A phenylalanine sits in a strand of our target, with a second phenylalanine on one side and a tyrosine on the other. This aromatic patch belongs to a DUF2147 domain-containing protein from Bacteroidota, and facing it is a helical minibinder of 66 residues. Every structure and effect here is computed, and none is confirmed by experiment.

Here is the target: MRKISLLVLFIGISFGAFAQSDVTGKWKTIDDETGKEKSIVEIFEKDGKVYGKITKLFRGPDEEQDPICDVCPGDRKNEKIIGMEIIRGMEWDAGDEEYDDGTIMDPKDGKVYDCVLWRDGEELKVRGYVAFFYRTQTWKKVN

And here is the starting binder: QELSKEEMEELEEILEKMSNEEKDAVFALVASGIDLVEIANLVMANAPKMSPEEFIEFLKEYLASQ

Here is the predicted structure of the unmutated complex.
């Protein structure tokens, strides 16, 4: 009686095509002044673009736990910061392998910056621009 | 008031060579609402003449004076 072992070896060919970086999920942000965790931002896709909303704030027990943003522009004015979209309208740029053409807003002062973001392992690089001036933050993946 | 093309190229070269800490200090001026041309002139006039640490302290003092 012959045993037939069907060994189908599919050699997985890694496609050399430019794949979109997976920036979605929950990211922990850092307060640059204190070096401590500031918030959790959830990054998600909506209508073919990438957005980010604050889902948690890390605040001391004597601070307002559910603050509003009275300085925020437009549809975000006087809205709760928890649940607020701070990253909007990001588009994949295959040429630069990053998301761009969207914005980031700082809810502390309501200022809106041109945004670029890209994933580097378990880090998300989030860069804000005004003209030639920029600043890059590093956010950590939440498991 | 606008920067010339030559001034913009000079500024970009200076900014590219800055440490992340220097870039952060410059951006604090931007975020405070100081005029962008004024910031550009501060950077071009001062960054080449100072160590990174000296430049950061200079910008912090400038910001505090505003």
């Amino acid at each position: 009686m012959r045993k037939i072992s069907l060994l189908v070896l599919f050699i997985g060919i890694s496609f050399g095509a430019f794949a979109q970086s997976d920036v979605t999920g929950k990211w922990k942000t850092i307060d640059d002044e204190t070096g401590k965790e500031k918030s959790i931002v959830e990054i998600f896709e909506k209508d073919g673009k990438v957005y980010g909303k604050i889902t948690k704030l890390f605040r001391g027990p004597d601070e307002e736990q559910d603050p509003i943003c009275d300085v925020c522009p437009g549809d975000r004015k006087n809205e709760k910061i928890i649940g607020m979209e701070i990253i909007r309208g990001m588009e994949w740029d295959a040429g630069d392998e990053e998301y761009d053409d969207g914005t980031i807003m700082d809810p502390k002062d309501g200022k809106v910056y041109d945004c670029v973001l890209w994933r580097d392992g378990e880090e998300l690089k989030v860069r804000g621009y005004v003209a030639f001036f920029y600043r890059t933050q590093t956010w950590k993946k939440v498991n | 008031q606008e920067l010339s093309k030559e001034e913009m190229e000079e500024l970009e070269e200076i900014l590219e060579k800055m440490s992340n800490e220097e870039k952060d200090a410059v951006f604090a001026l931007v975020a405070s609402g100081i005029d962008l041309v004024e910031i550009a002139n501060l950077v071009m006039a001062n960054a080449p003449k100072m160590s990174p640490e000296e430049f950061i302290e200079f910008l912090k003092e400038y910001l505090a004076s505003q």

Our phenylalanine is the target's F133. Residues numbered above 100 always belong to the target, and the rest belong to the binder unless I say otherwise. Around F133 gather L11 and L15 from helix 1, V26, F27 and V30 from helix 2, and L36 and I39 from helix 3. Helix 1 also covers F132, while D24 forms a salt bridge with R135. Each mutant is made from the best design so far, the incumbent, and judged against it.

We begin with L11M/F27Y. L11 rests against F132 and F133, and F27 lies across Y113, F133, Y134 and R135. The model says this pair greatly weakens the interface, and it cannot place the mutant with confidence. Burying tyrosine's hydroxyl may be costly, though the methionine could share the blame.

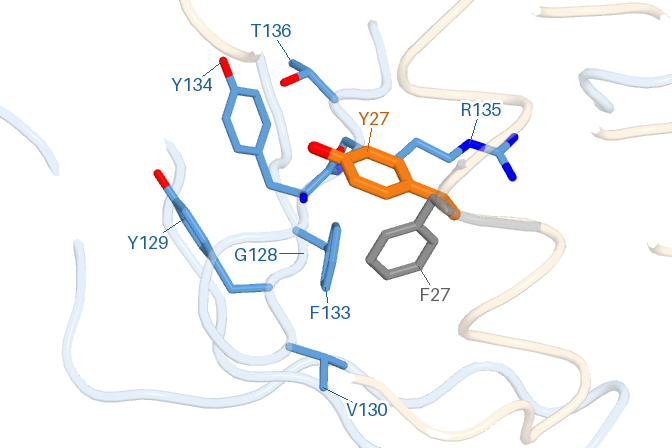
F27Y laid onto the earlier pose near target V130, F133, Y134 and R135, with the old side chain gray, the new one orange and target residues blue. Only one of the repeated predictions is pictured each time, with dashes for its possible hydrogen bonds; the text follows the consensus of the predictions, so the two can differ.

Next comes S32Y/I39F. S32, in helix 2, just grazes K111, while I39 leans on F133. One would expect this mutant to bind far more weakly than the incumbent. No reliable complex emerges. Both edits add an aromatic ring, so crowding is a reasonable guess.

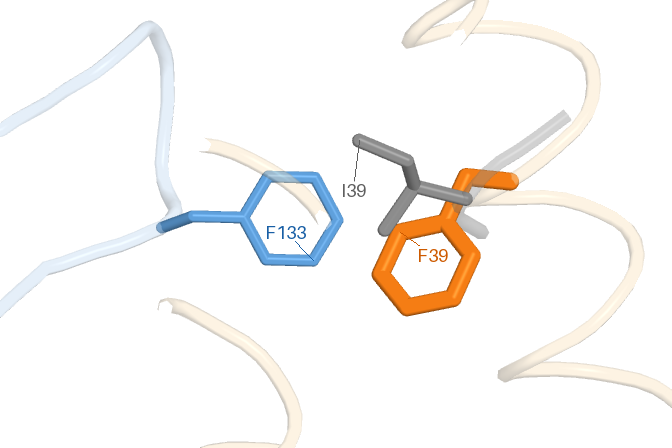
I39F beside the target's F133.

In M8E/V30Y, we replace a helix 1 methionine that touches F132 and a valine that touches V130 and F133. The pair appears detrimental to predicted binding. E8 still meets F132, but Y30 trades F133 for Y113, and the backbone hydrogen bond from A31 to K111 disappears. Tyrosine may be too long for the valine's place.

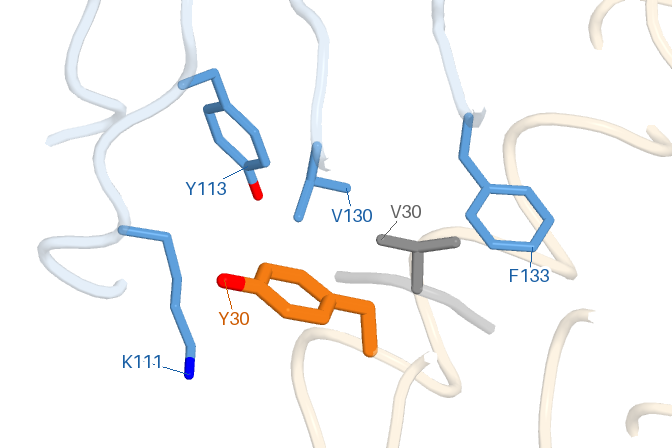
V30Y with target K111, Y113, V130 and F133.

Over in helix 3, consider L36M/A40G. L36 contacts V130 and F133, and A40 only brushes F133. If these edits go ahead, the incumbent is predicted to remain the better binder. The contacts are essentially unchanged and offer no explanation, although glycine does tend to destabilize helices.

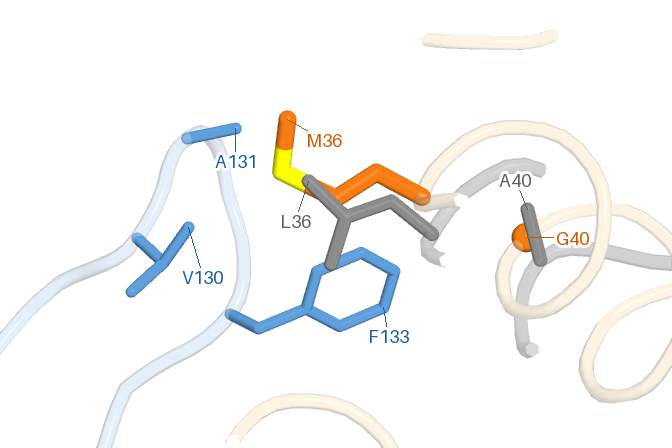
L36M and A40G near target V130, A131 and F133.

V26M/A40D changes that same alanine, along with a valine that presses on F133. The computed verdict is a severely impaired binder, with no trustworthy placement on the target. Perhaps aspartate brings a charge too near the aromatic rings, or perhaps methionine overfills the valine's space.

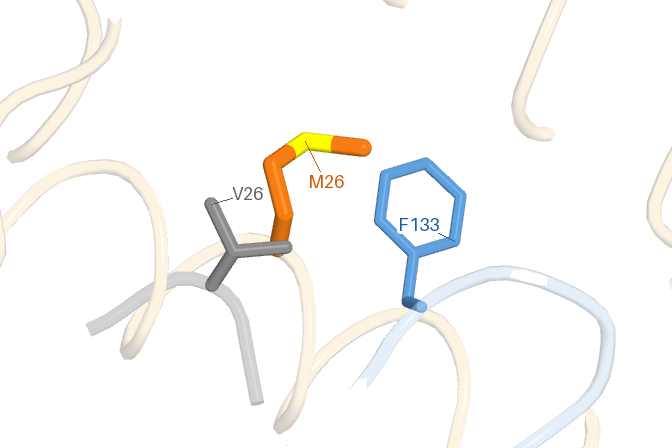
V26M next to the target's F133.

Now take E22Q/A47S, in helix 2 and a loop respectively, where neither residue keeps up any contact with the target. Placed in the incumbent, these edits leave predicted binding about where it was. The new residues stay just as uninvolved, which probably explains it. We keep the starting design.

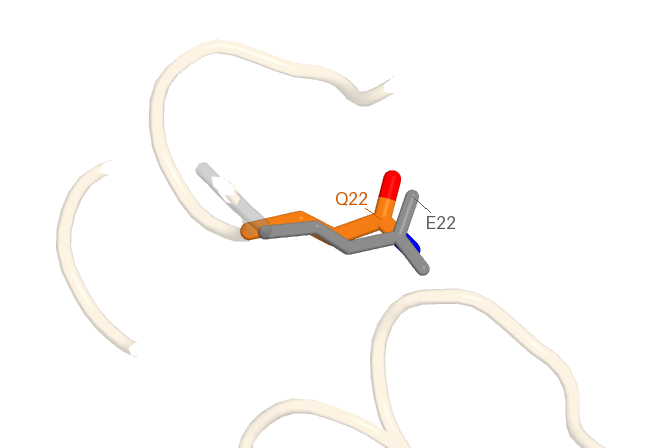
E22Q, with no target residue close enough to draw.

Back in helix 1 we have L11A/E12N. Both old residues lie against F132, and L11 also reaches F133. The model says the interface is about as strong as before, so the incumbent stays. Yet the binder shifts. A11 scarcely reaches F133, while N12 meets Y134 and hydrogen bonds to the backbone of F132 and Y134. L3 finds F132, and E16 finds Y134 and the T136 backbone, as K23, D24 and V26 lose packing contacts. Gains and losses seem to cancel.

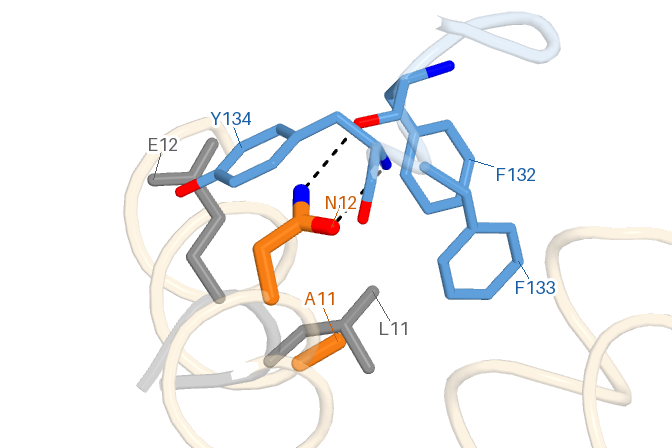
L11A and E12N near target F132, F133 and Y134, with the old binder laid onto the new pose.

What about K23E/A31I, in helix 2? K23 lies along Y134, and A31 makes that backbone hydrogen bond to K111. One would expect this mutant to bind more tightly, and it becomes the incumbent. E23 keeps Y134 and hydrogen bonds to both the backbone and side chain of T136, while L15 gains a backbone hydrogen bond to Y134. I31 gives up the bond to K111 and only skims K111 and Y113. Glutamate can accept hydrogen bonds where lysine's amino group cannot, which plausibly suits this strand, though neither edit is tested alone.

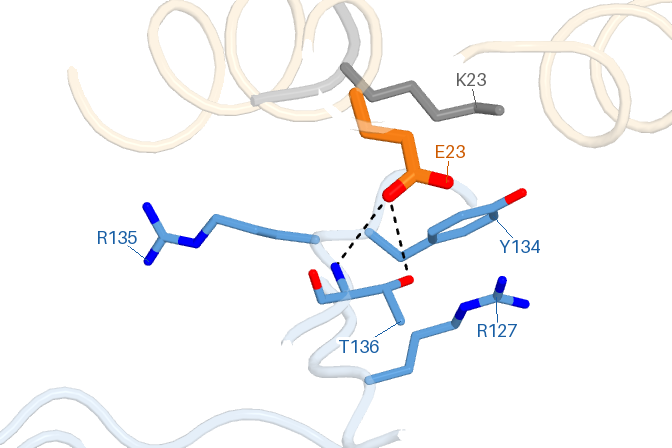
K23E with target R127, Y134, R135 and T136.

On that background comes L11I/F27M. L11 touches F132 and F133, and F27 now spans Y113, V130, F133, Y134 and R135. The pair appears beneficial to modelled binding, and we carry both forward. M27 keeps all of the ring's partners, and I11 keeps only F132. N20 gains a hydrogen bond to the T136 backbone and E23 reaches R135, while L36 leaves V130. D24 stops resting on R135 and sits near the target's D32, a like charge. A flexible methionine may let the helix settle more comfortably, but isoleucine could contribute too.

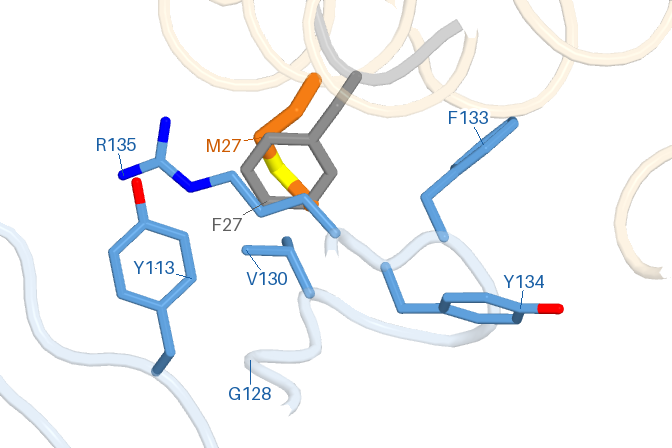
F27M among target Y113, V130, F133, Y134 and R135.

We return to helix 3 for L36I/A40E. At this point L36 contacts F133 and A40 contacts F132. If this pair goes ahead, the incumbent is expected to be much the better binder. The mutant finds no dependable position. A carboxylate beside F132 is a likely liability, and isoleucine's branching near the backbone may also fit poorly.

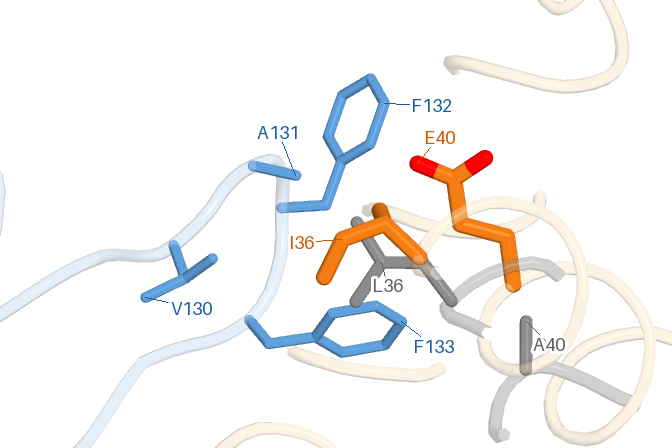
L36I and A40E near target V130, A131, F132 and F133.

L15F/M27H alters two well-connected residues. L15 touches F132, F133 and Y134, with a backbone hydrogen bond to the tyrosine, and M27 stretches from Y113 and V130 across to R135. The predicted verdict is a badly impaired binder, whose placement is uncertain. Histidine may be too polar here, phenylalanine too bulky, or both.

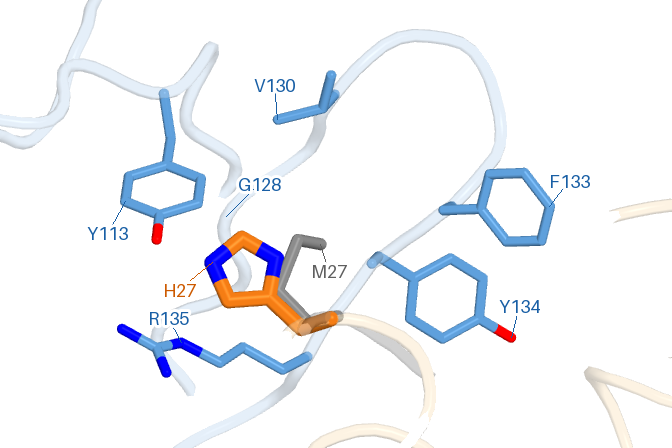
M27H laid onto the earlier pose, among target Y113, V130, F133, Y134 and R135.

Next is E16G/D24N. E16, in helix 1, hardly touches Y134, and D24, in helix 2, is close to the target's D32. Placed in the incumbent, the pair shifts predicted binding favorably, so both edits stay. G16 remains marginal to Y134, N24 lightly touches the target's D32 and R135, and N20 loses its bond to T136. Relief of repulsion between the aspartates is the natural inference, although we cannot separate it from the glycine's effect.

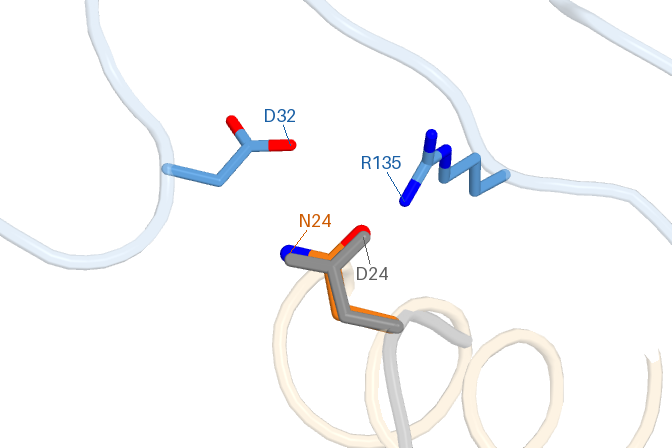
D24N beside the target's D32 and R135.

Now E12T/E23D. E12 has no stable target contact in this incumbent, whereas E23 lies against Y134 and R135 and bonds to the T136 backbone. The model says the interface becomes much weaker. The binder adopts a different pose, with T12 on V130 and D23 holding on to nothing. Aspartate keeps the charge but is a carbon shorter, so reach may be what matters.

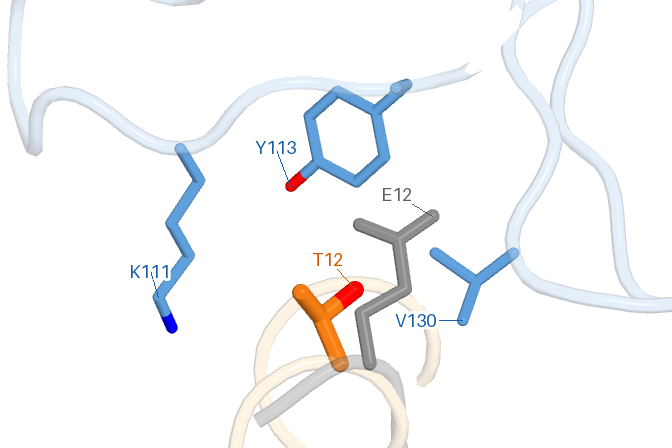
E12T near target K111, Y113 and V130, with the old binder laid onto the new pose.

L36Y/A40M enlarges the leucine on F133 and the alanine on F132. One would expect far weaker binding from this mutant. Interestingly, the old contacts survive, and Y36 adds A131 while M40 adds F133. Contacts alone do not explain the loss, though the extra bulk might strain the packing.

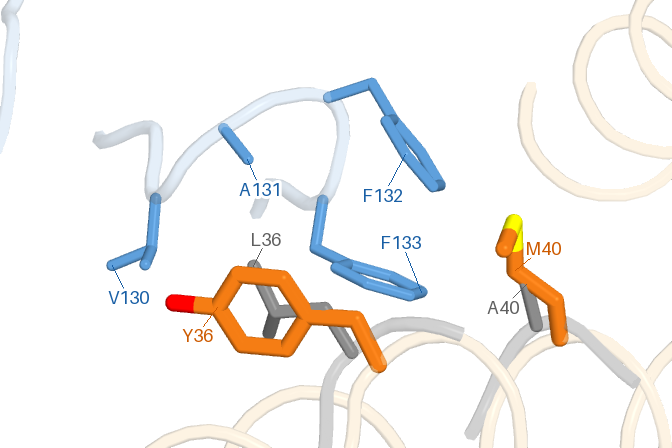
L36Y and A40M with target V130, A131, F132 and F133.

E12Q/V30T roughly preserves the shapes of the unengaged E12 and of V30, which sits on V130 and F133. The pair appears strongly detrimental to computed binding. In a different pose, Q12 meets Y113 and V130 and hydrogen bonds to the V112 backbone, while T30 moves to F132. Swapping a methyl for a hydroxyl may spoil the valine's hydrophobic fit.

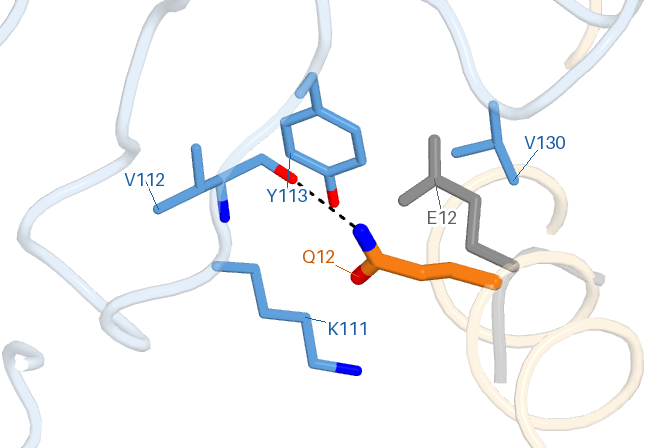
E12Q near target K111, V112, Y113 and V130, with the old binder laid onto the new pose.

With I11Q/I31T, we edit an isoleucine that rests on F132 and another that skirts D109 and Y113. Should these go ahead, the incumbent is predicted to be the better binder by far. No convincing arrangement is found. Both edits remove hydrophobic surface, but alanine at position 11 was tolerated alongside E12N, so the added polarity may be the greater problem.

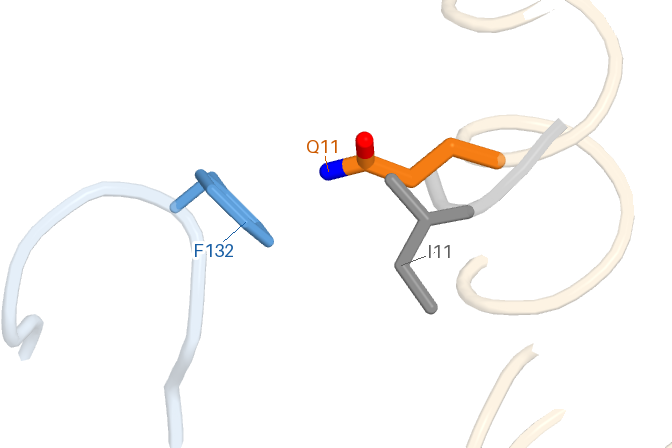
I11Q laid onto the earlier pose, beside the target's F132.

Then there is L15F/L36N. Both leucines touch F133, and L15 also touches F132. The modelled verdict is a greatly impaired binder. It sits differently, with F15 against A131, F132 and F133, and N36 against F133 and Y134, hydrogen bonding to the tyrosine's backbone. Enlarging one wall of the pocket for F133 and making another polar probably disrupts the original fit.

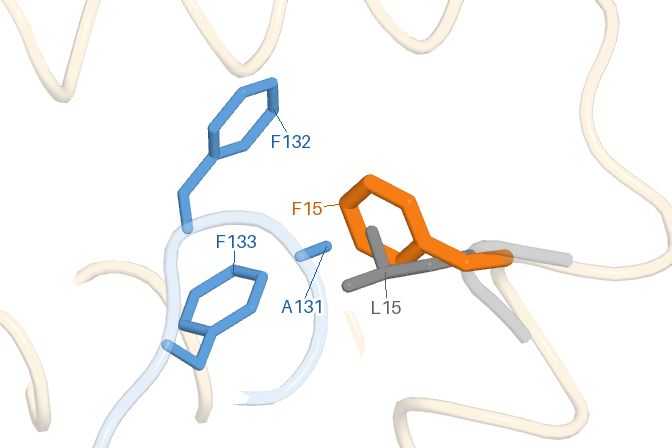
L15F near target A131, F132 and F133, with the old binder laid onto the new pose.

Consider I11Y/L36M, where I11 contacts F132 and L36 contacts F133. Placed in the incumbent, these edits shift predicted binding sharply for the worse. Y11 reaches both phenylalanines, M36 adds A131, and N20 regains its bond to T136, but L15 loses both F132 and F133. The tyrosine may be displacing L15, though L36M also featured in an earlier losing pair.

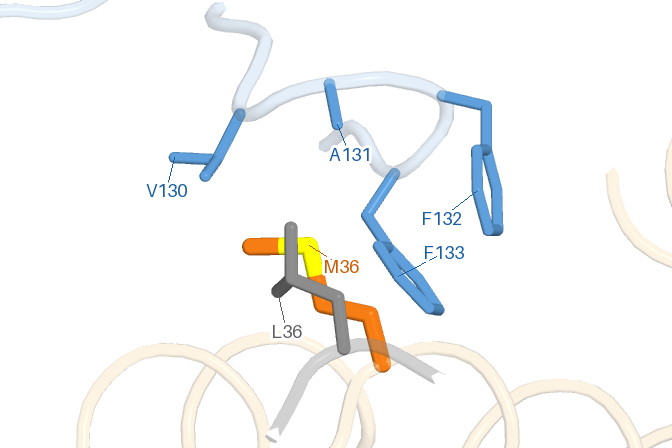
L36M with target V130, A131, F132 and F133.

M27E/A40E replaces the methionine lying across Y113, V130, F133, Y134 and R135, and the alanine on F132. The model says the interface is far weakened, and gives no credible complex. Even with R135 nearby, stripping water from carboxylates against this largely nonpolar surface is probably too expensive.

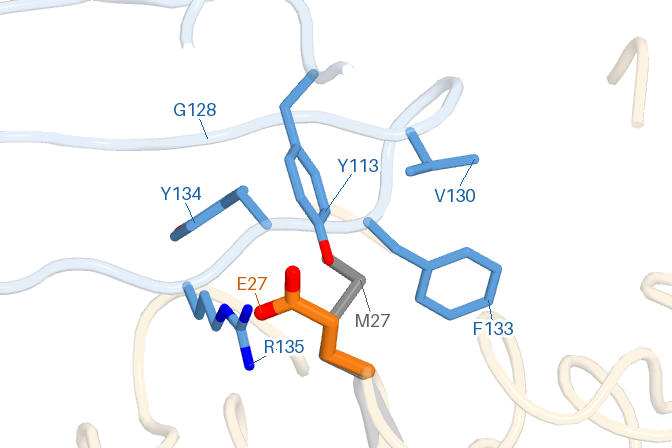
M27E laid onto the earlier pose, among target Y113, V130, F133, Y134 and R135.

Our best design, then, carries L11I/E16G/K23E/D24N/F27M/A31I. It is predicted to bind far better than the start, and its interface is modelled with confidence.

Here is its sequence: QELSKEEMEEIEEILGKMSNEEENAVMALVISGIDLVEIANLVMANAPKMSPEEFIEFLKEYLASQ

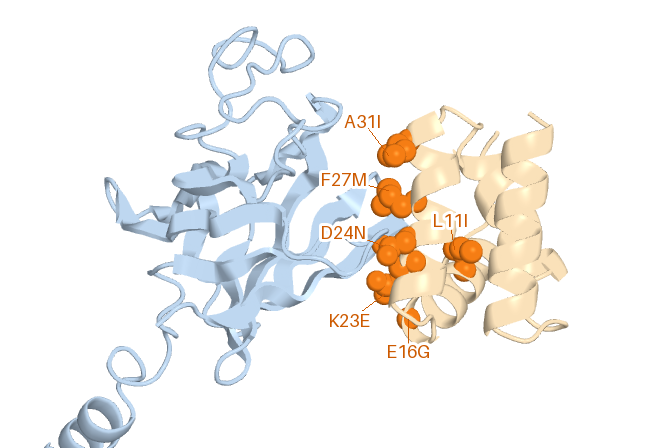
The whole final complex, with the target pale blue, the binder pale orange and side chains that differ from the start as orange spheres.

So what does this target want? Remember that the edits come in pairs, so lessons about single positions are inferences. The predictions favor a close-fitting, nonaromatic, hydrophobic cradle for its phenylalanines: L15, V26, M27, V30, L36 and I39 around F133, and M8, I11, L15 and A40 against F132. They favor methionine at position 27, keeping leucine at 15 and 36, and keeping a small alanine at 40. At the rim, they favor a glutamate at 23, long enough to reach the T136 backbone, and a neutral residue at 24, facing the target's D32.

They disfavor polar or charged groups at 27, 30 and 36, acids at 40, and aromatic rings added to the cradle, even when those rings touch more of the target. In these predictions, the better binder keeps its center snug and nonpolar and makes its hydrogen bonds at the edge.